The starting design is a 72-residue minibinder that lays two helices across a largely helical surface of a TetR family transcriptional regulator from Dietzia.

Target: MAILGLLVDDLLSEPLTTAGRLDRLFADVAATAAAAPVYFASLTGELERELAVPAVSAARTEQLTSTLVRLLTPGVAAGEVREDLPLRFLAQMVGSTYISVIRYWRESPDYDITLNSARASHFLTGALAPGTG

Starting design: MSERERRRADLARGKELIAAVVEEAKARGISAEEAKRVILAFLHPISKRMDDDPDSLAELERYAEEKLAELD

Here is the predicted structure of the unmutated complex.
Amino acid sequence: MAILGLLVDDLLSEPLTTAGRLDRLFADVAATAAAAPVYFASLTGELERELAVPAVSAARTEQLTSTLVRLLTPGVAAGEVREDLPLRFLAQMVGSTYISVIRYWRESPDYDITLNSARASHFLTGALAPGTG
Amino acid sequence: MSERERRRADLARGKELIAAVVEEAKARGISAEEAKRVILAFLHPISKRMDDDPDSLAELERYAEEKLAELD
């Protein structure tokens, strides 16, 4: 959680678009998985276990959602993020996708995390864009 | 924000990331070698912005070595 917050703070410090920030967020997943698979599997497995415990998961889910709301907020002002759905819902979808890519990587030796992280970023960028039905 | 302020913020954030990775590695019993690889992956965007600031890059590298030594 602390690491994700710091990464988001770094992304917000640059003049990036929403798509640029998502690309970087998901590229970090692929880079970390490639560089340190034991560390990354251990860390993310622990985080997922915490999210599965209802009493603990409410606080962790709120921390994740709030962090991703911060990530998306500049894009709303810039007209890059749709306004027909609540921002917190959009942040939850980004967070769910982030967790899912990592989980599939942990669970499947054939999962191409580089390709699927890029796909996830592209998918979310399209889903977040104004005028997306 | 001035360029000097941006460089200071980048260095400070880089140090915060290094410290967070090392603290997590301590908690999970992760080797210094693997923690170093994580640091390099997470810091790549920040360090790329420091290409024209060798003093800040050197300080970031010095700090990483110091923190990674805590895992030995």

The binder's L17 and F42 cover a nonpolar patch around target I3, L6 and L7. On one side, binder R13 and R49 meet an acidic stretch containing target D10 and E14. On the other, binder E24, I30, E34 and V38 gather around target Y39. All structures and outcomes described here are computed, and none has been measured.

## Round 1: A20R and A25V

Binder A20 grazes target I3 and L6, while A25 lightly touches target Y39. Enlarging both is predicted to impair binding severely, and no reliable pose emerges. Crowding is plausible, particularly from a long, charged arginine beside nonpolar residues, but either substitution could be responsible.

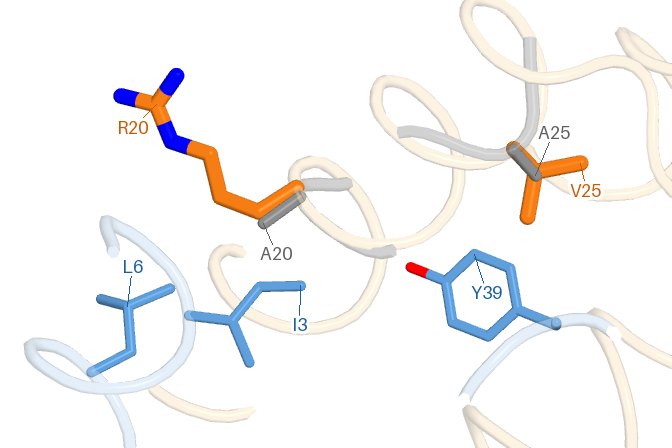
A20R and A25V near target I3, L6 and Y39, with old side chains gray, new ones orange and target residues blue. Each close-up shows one of several predicted models, with close polar atoms joined by dashes; some don't hold up in repeat predictions, and the text doesn't count them.

## Round 2: E24R and E34T

Binder E24 rests against target Y39 and L43. Binder E34 contacts target A36, V38 and Y39 and hydrogen-bonds to the backbone of the latter two. With both replaced, the modelled interaction gets much weaker, and the binder's placement becomes uncertain. The charge reversal and the shortening cannot be separated here.

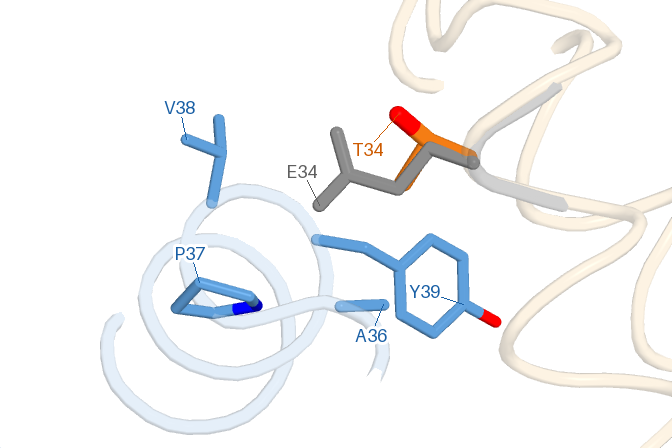
E34T overlaid on the earlier pose, beside target A36, P37, V38 and Y39.

## Round 3: L17W and I46V

Binder L17 nestles against target L6 and L7, and I46 touches target D10. The pair is computed to be highly unfavorable, leaving no dependable pose. Tryptophan may be too bulky for the leucine's space, although the shorter valine could also lose useful contact.

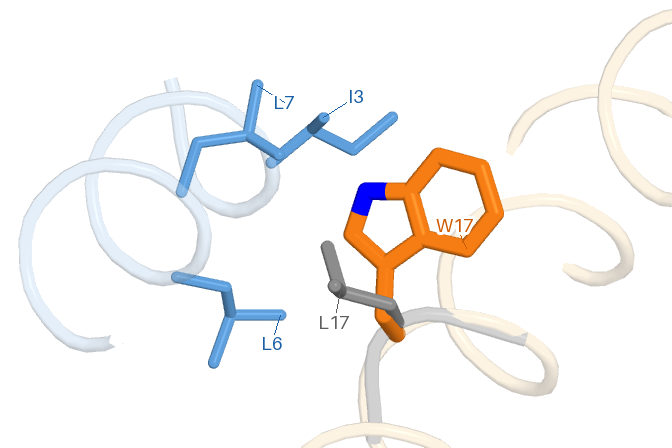
L17W superimposed on the earlier pose, with target I3, L6 and L7.

## Round 4: E34T

The binder glutamate that hydrogen-bonds to the backbone of target V38 and Y39 now changes alone. Predicted binding is sharply reduced, with no convincing pose, so this substitution would suffice to explain round 2. Backbone NH groups at the start of a helix lack their usual partners, and a carboxylate suits them well. Threonine is uncharged and probably too short to take over.

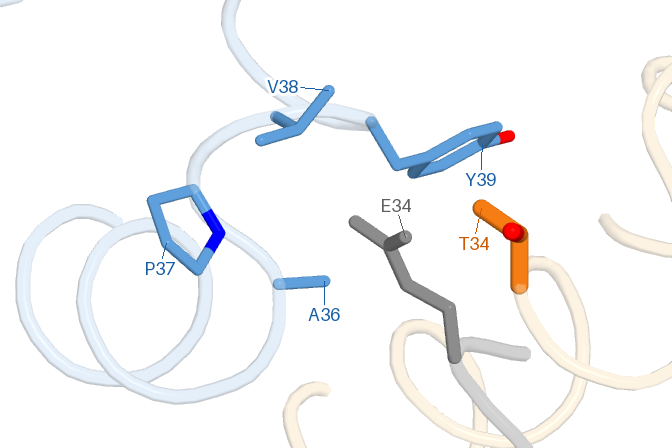
E34T beside target A36, P37, V38 and Y39.

## Round 5: F42Y and H44K

Binder F42 sits against target I3, L7 and T32, whereas H44 has no persistent target contact. The modelled interaction gets stronger, and this variant becomes the incumbent, the design on which further substitutions are made. Y42 keeps the same neighbors, K44 stays unengaged, and binder E34 loses its packing against target Y39. These contacts do not explain the gain or assign it to either substitution.

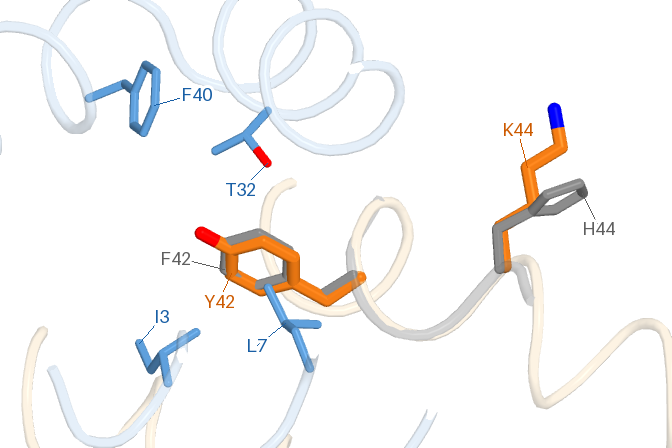
F42Y and H44K, shown with target I3, L7, T32 and F40.

## Round 6: P45R

Binder P45, within the second helix, lies against target R24. Arginine here is predicted to impair binding greatly, and the complex has no trustworthy pose. It would bring a positive charge close to the target's arginine, and removing proline may also alter the shape of the helix.

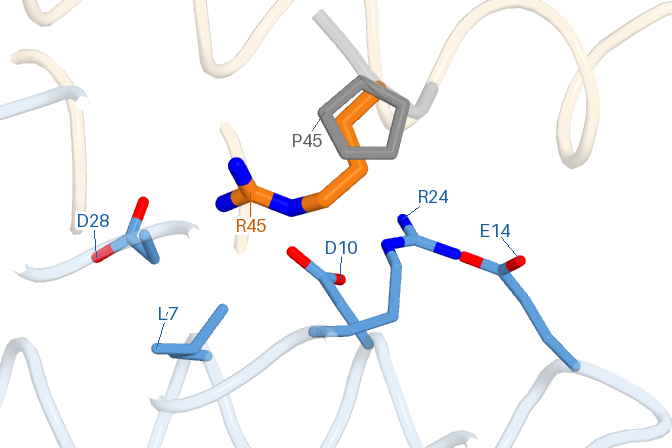
P45R among target L7, D10, E14, R24 and D28.

## Round 7: R13N and R49Y

Binder R13 lies along target D9 and D10. Binder R49 forms salt bridges with target D10 and E14, though it also approaches the like-charged target R24. After the double substitution, predicted binding is much reduced and no pose can be relied on. Removing both positive charges from an acidic surface is a likely cause, with their individual shares unknown.

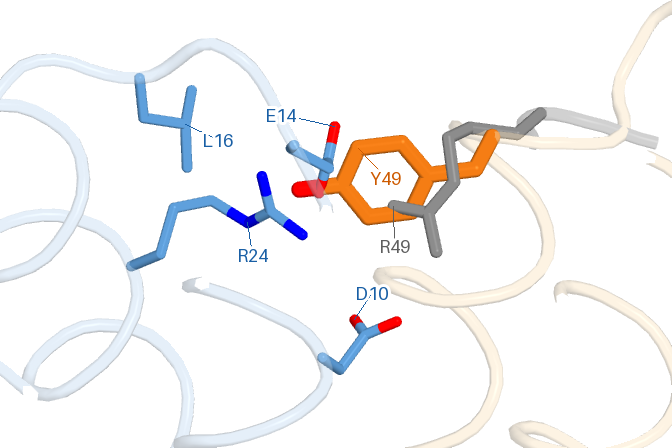
R49Y overlaid on the earlier pose, near target D10, E14 and R24.

## Round 8: V38T and Y42A

Binder V38 touches target Y39, and Y42 covers target I3, L7 and T32. The modelled interaction gets far weaker, without a credible pose. Losing the aromatic ring would probably leave a sizeable gap over nonpolar surface, though the polar threonine may contribute too.

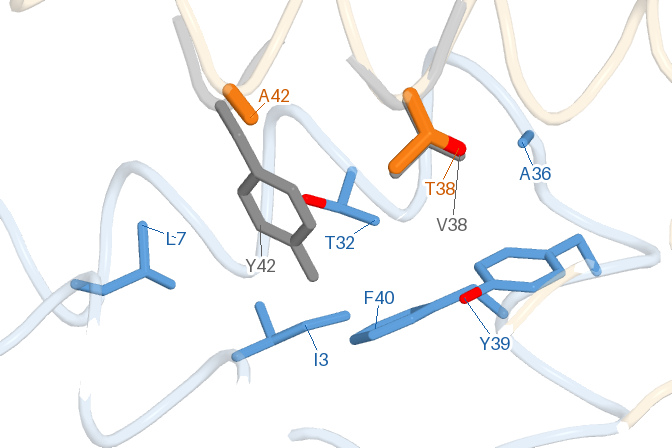
Y42A and V38T placed on the earlier pose, with target I3, L7, T32 and Y39.

## Round 9: A20S

Serine adds only a hydroxyl to binder A20, which brushes target I3 and L6. The change is computed to be strongly unfavorable, and the binder finds no settled placement. The hydroxyl may lack a partner in these nonpolar surroundings, and serine favors helices less than alanine does. So light a contact hardly accounts for the size of the effect.

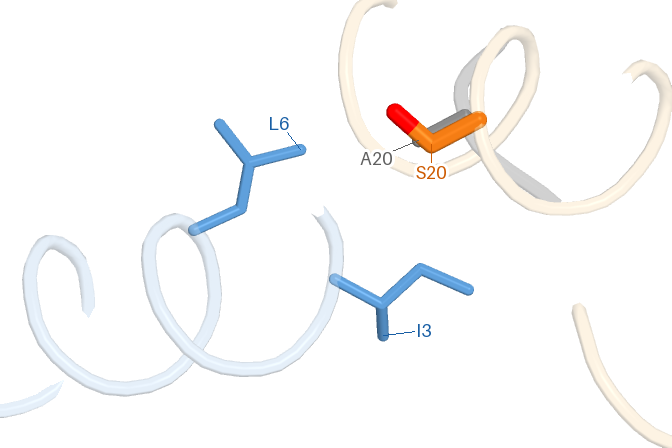
A20S next to target I3 and L6.

## Round 10: E16Q and S47L

Binder E16 leans on target L6, while S47 makes no lasting contact with the target. Predicted binding is improved, and both substitutions enter the incumbent. Q16 still touches target L6, and L47 remains outside the interface. A neutral amide may sit more comfortably near the target's acidic stretch, or leucine may steady the binder's helix, but neither is tested alone.

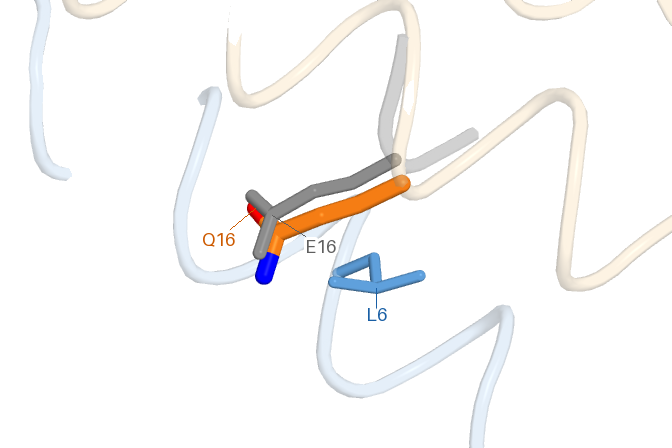
E16Q against target L6.

## Round 11: V21R and R28K

Binder V21 has a glancing contact with target I3, and R28 lies against target L43 and E46. Together the substitutions are predicted to impair binding heavily, and the pose becomes unreliable. Lysine preserves the charge at 28, so introducing a bulky cation at 21 seems the likelier cause, though this is not isolated.

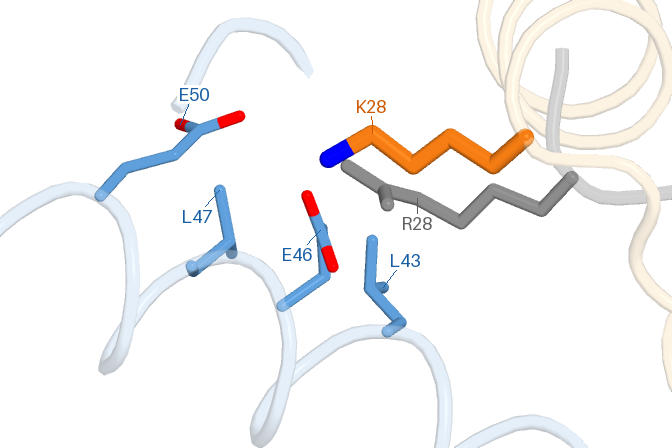
R28K superimposed on the earlier pose, near target L43 and E46.

## Round 12: V38A

Alanine trims the branches from binder V38, which presses against target Y39. The modelled interaction gets much stronger, and the incumbent takes on A38. The alanine still touches target Y39, now joined by binder V21. Binder E34 regains contact with target A36, and distant binder R6 recovers a hydrogen bond to the backbone of target S13. The smaller side chain probably lets the helices settle more snugly onto the target.

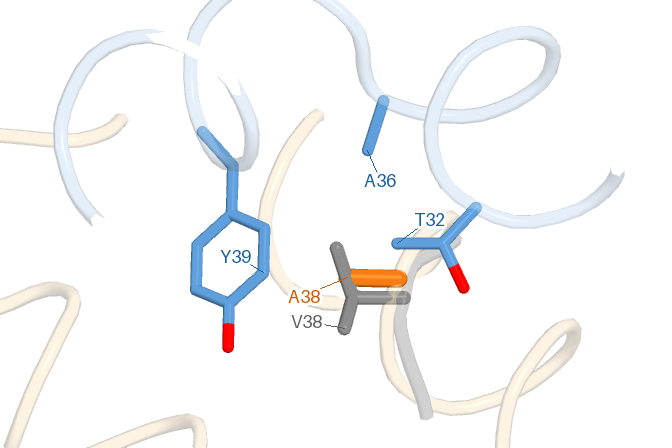
V38A with target T32, A36 and Y39.

## Round 13: E34T

This substitution returns in the new incumbent, where binder E34 touches target A36, V38 and Y39 and retains its backbone hydrogen bonds. It is again computed to be very unfavorable, with no well-defined pose. The gains made elsewhere apparently cannot replace the glutamate's hold on the start of the target helix.

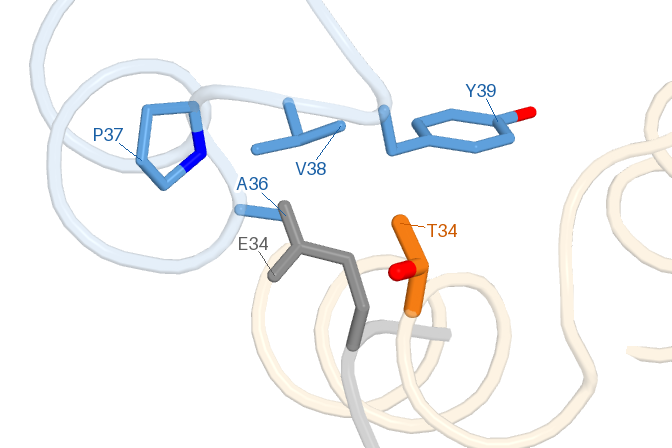
E34T alongside target A36, P37, V38 and Y39.

## Round 14: L17Y

Tyrosine replaces binder L17, the partner of target L6 and L7. Predicted binding is greatly reduced. Y17 keeps those neighbors and adds hydrogen bonds to target D10 and the backbone of target L6. However, binder R6 loses its bond to the target S13 backbone, and binder Y42 loses a hydrogen bond it makes to target Y39 in the incumbent. The larger ring probably shifts the binder, costing more than its new bonds repay.

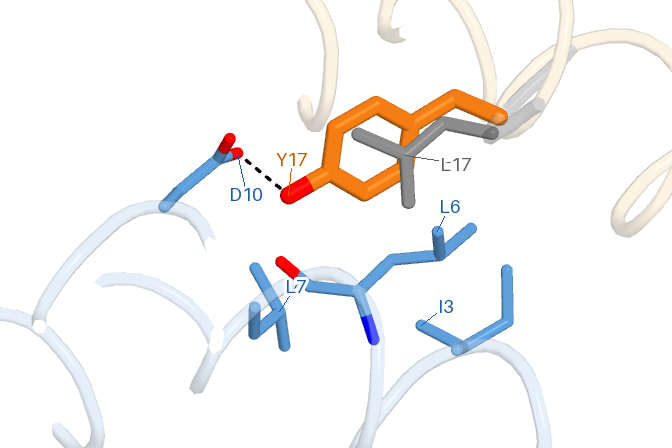
L17Y among target I3, L6, L7 and D10.

## Round 15: R13V and A20L

In the incumbent, binder R13 touches target D9 and forms a salt bridge with target D10, while A20 rests on target I3. The modelled interaction gets far weaker. V13 no longer holds any steady contact, L20 spreads over target A2, I3 and L6, and binder Y42 loses its bond to target Y39. The missing salt bridge, a wedging effect from leucine, or both could be responsible.

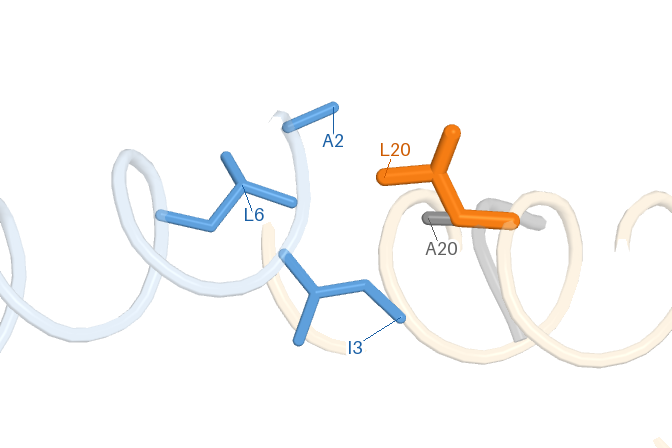
A20L beside target A2, I3 and L6.

## Round 16: I30V and A38R

Binder I30, in the loop between the helices, contacts target V38 and Y39, and binder A38 also touches target Y39. The combination is predicted to impair binding drastically and yields no dependable pose. Arginine probably overfills a site that favored alanine over valine, although shortening I30 may also matter.

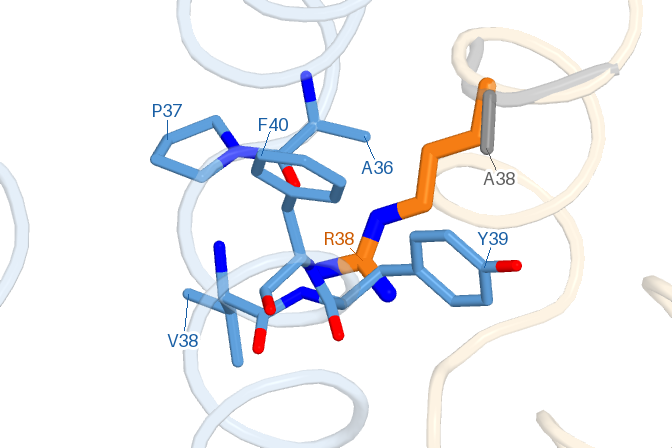
A38R overlaid on the earlier pose, near target A36, V38, Y39 and F40.

## Round 17: L17F and R49K

Binder L17 lies on target L6 and L7, and R49 pairs with target D10 and E14. The substitutions are computed to be unfavorable, though less so than L17Y. F17 additionally reaches target I3, while K49 keeps the salt bridges and avoids the close approach to target R24. Binder Y42 again loses its bond to target Y39. The parallel with round 14 suggests displacement by the ring, but lysine cannot be excluded as a cause.

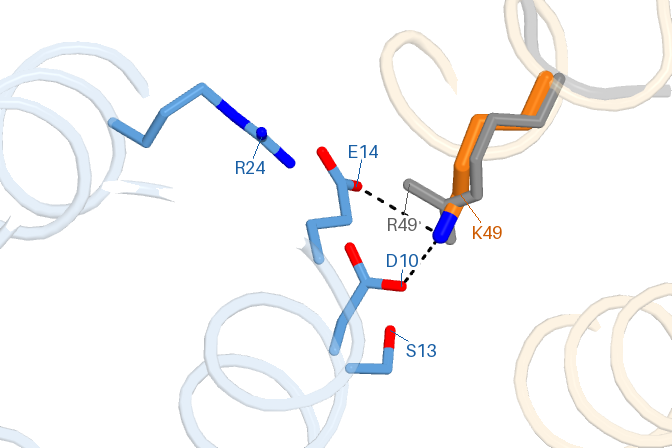
R49K with target D10, S13, E14 and R24.

## What the predictions favor

The best design is the incumbent from round 12, carrying E16Q, V38A, F42Y, H44K and S47L. Its predicted binding is much improved over the start, and its interface is modelled with confidence.

Final design: MSERERRRADLARGKQLIAAVVEEAKARGISAEEAKRAILAYLKPILKRMDDDPDSLAELERYAEEKLAELD

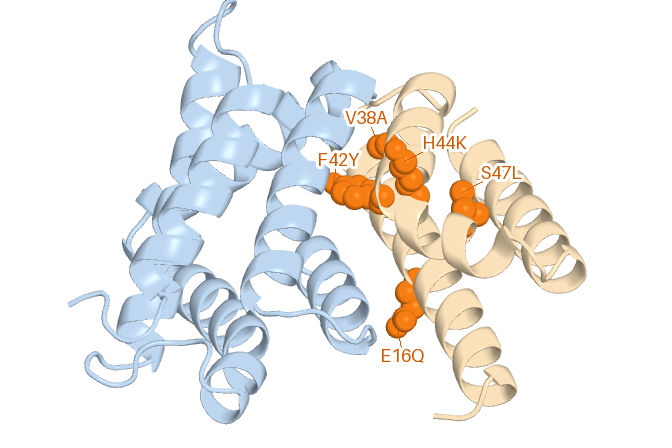
The final complex, with the target pale blue, the binder pale orange and side chains that differ from the start as orange spheres.

Around target Y39, the predictions favor glutamate at binder position 34 to engage the backbone and a small alanine at 38. Both preferences rest on single substitutions. Binder V21 and I30 complete this nonpolar setting.

Over target I3, L6 and L7, they favor leucine at binder 17, alanine at 20 and an aromatic ring at 42. The final tyrosine at 42 also hydrogen-bonds to target Y39, but it arrived with K44, just as Q16 arrived with L47, so their separate contributions are unknown.

Facing target D10 and E14, positive side chains at binder 13 and 49 appear useful, although they change only in paired substitutions. Beside target R24, proline at binder 45 is preferred to arginine.

The changes to avoid are threonine at binder 34, aromatic rings at 17, polar or larger residues at 20, and added bulk at 38. On this surface, extra contacts at one position can accompany weaker predicted binding, while a smaller side chain can improve the modelled fit across the interface.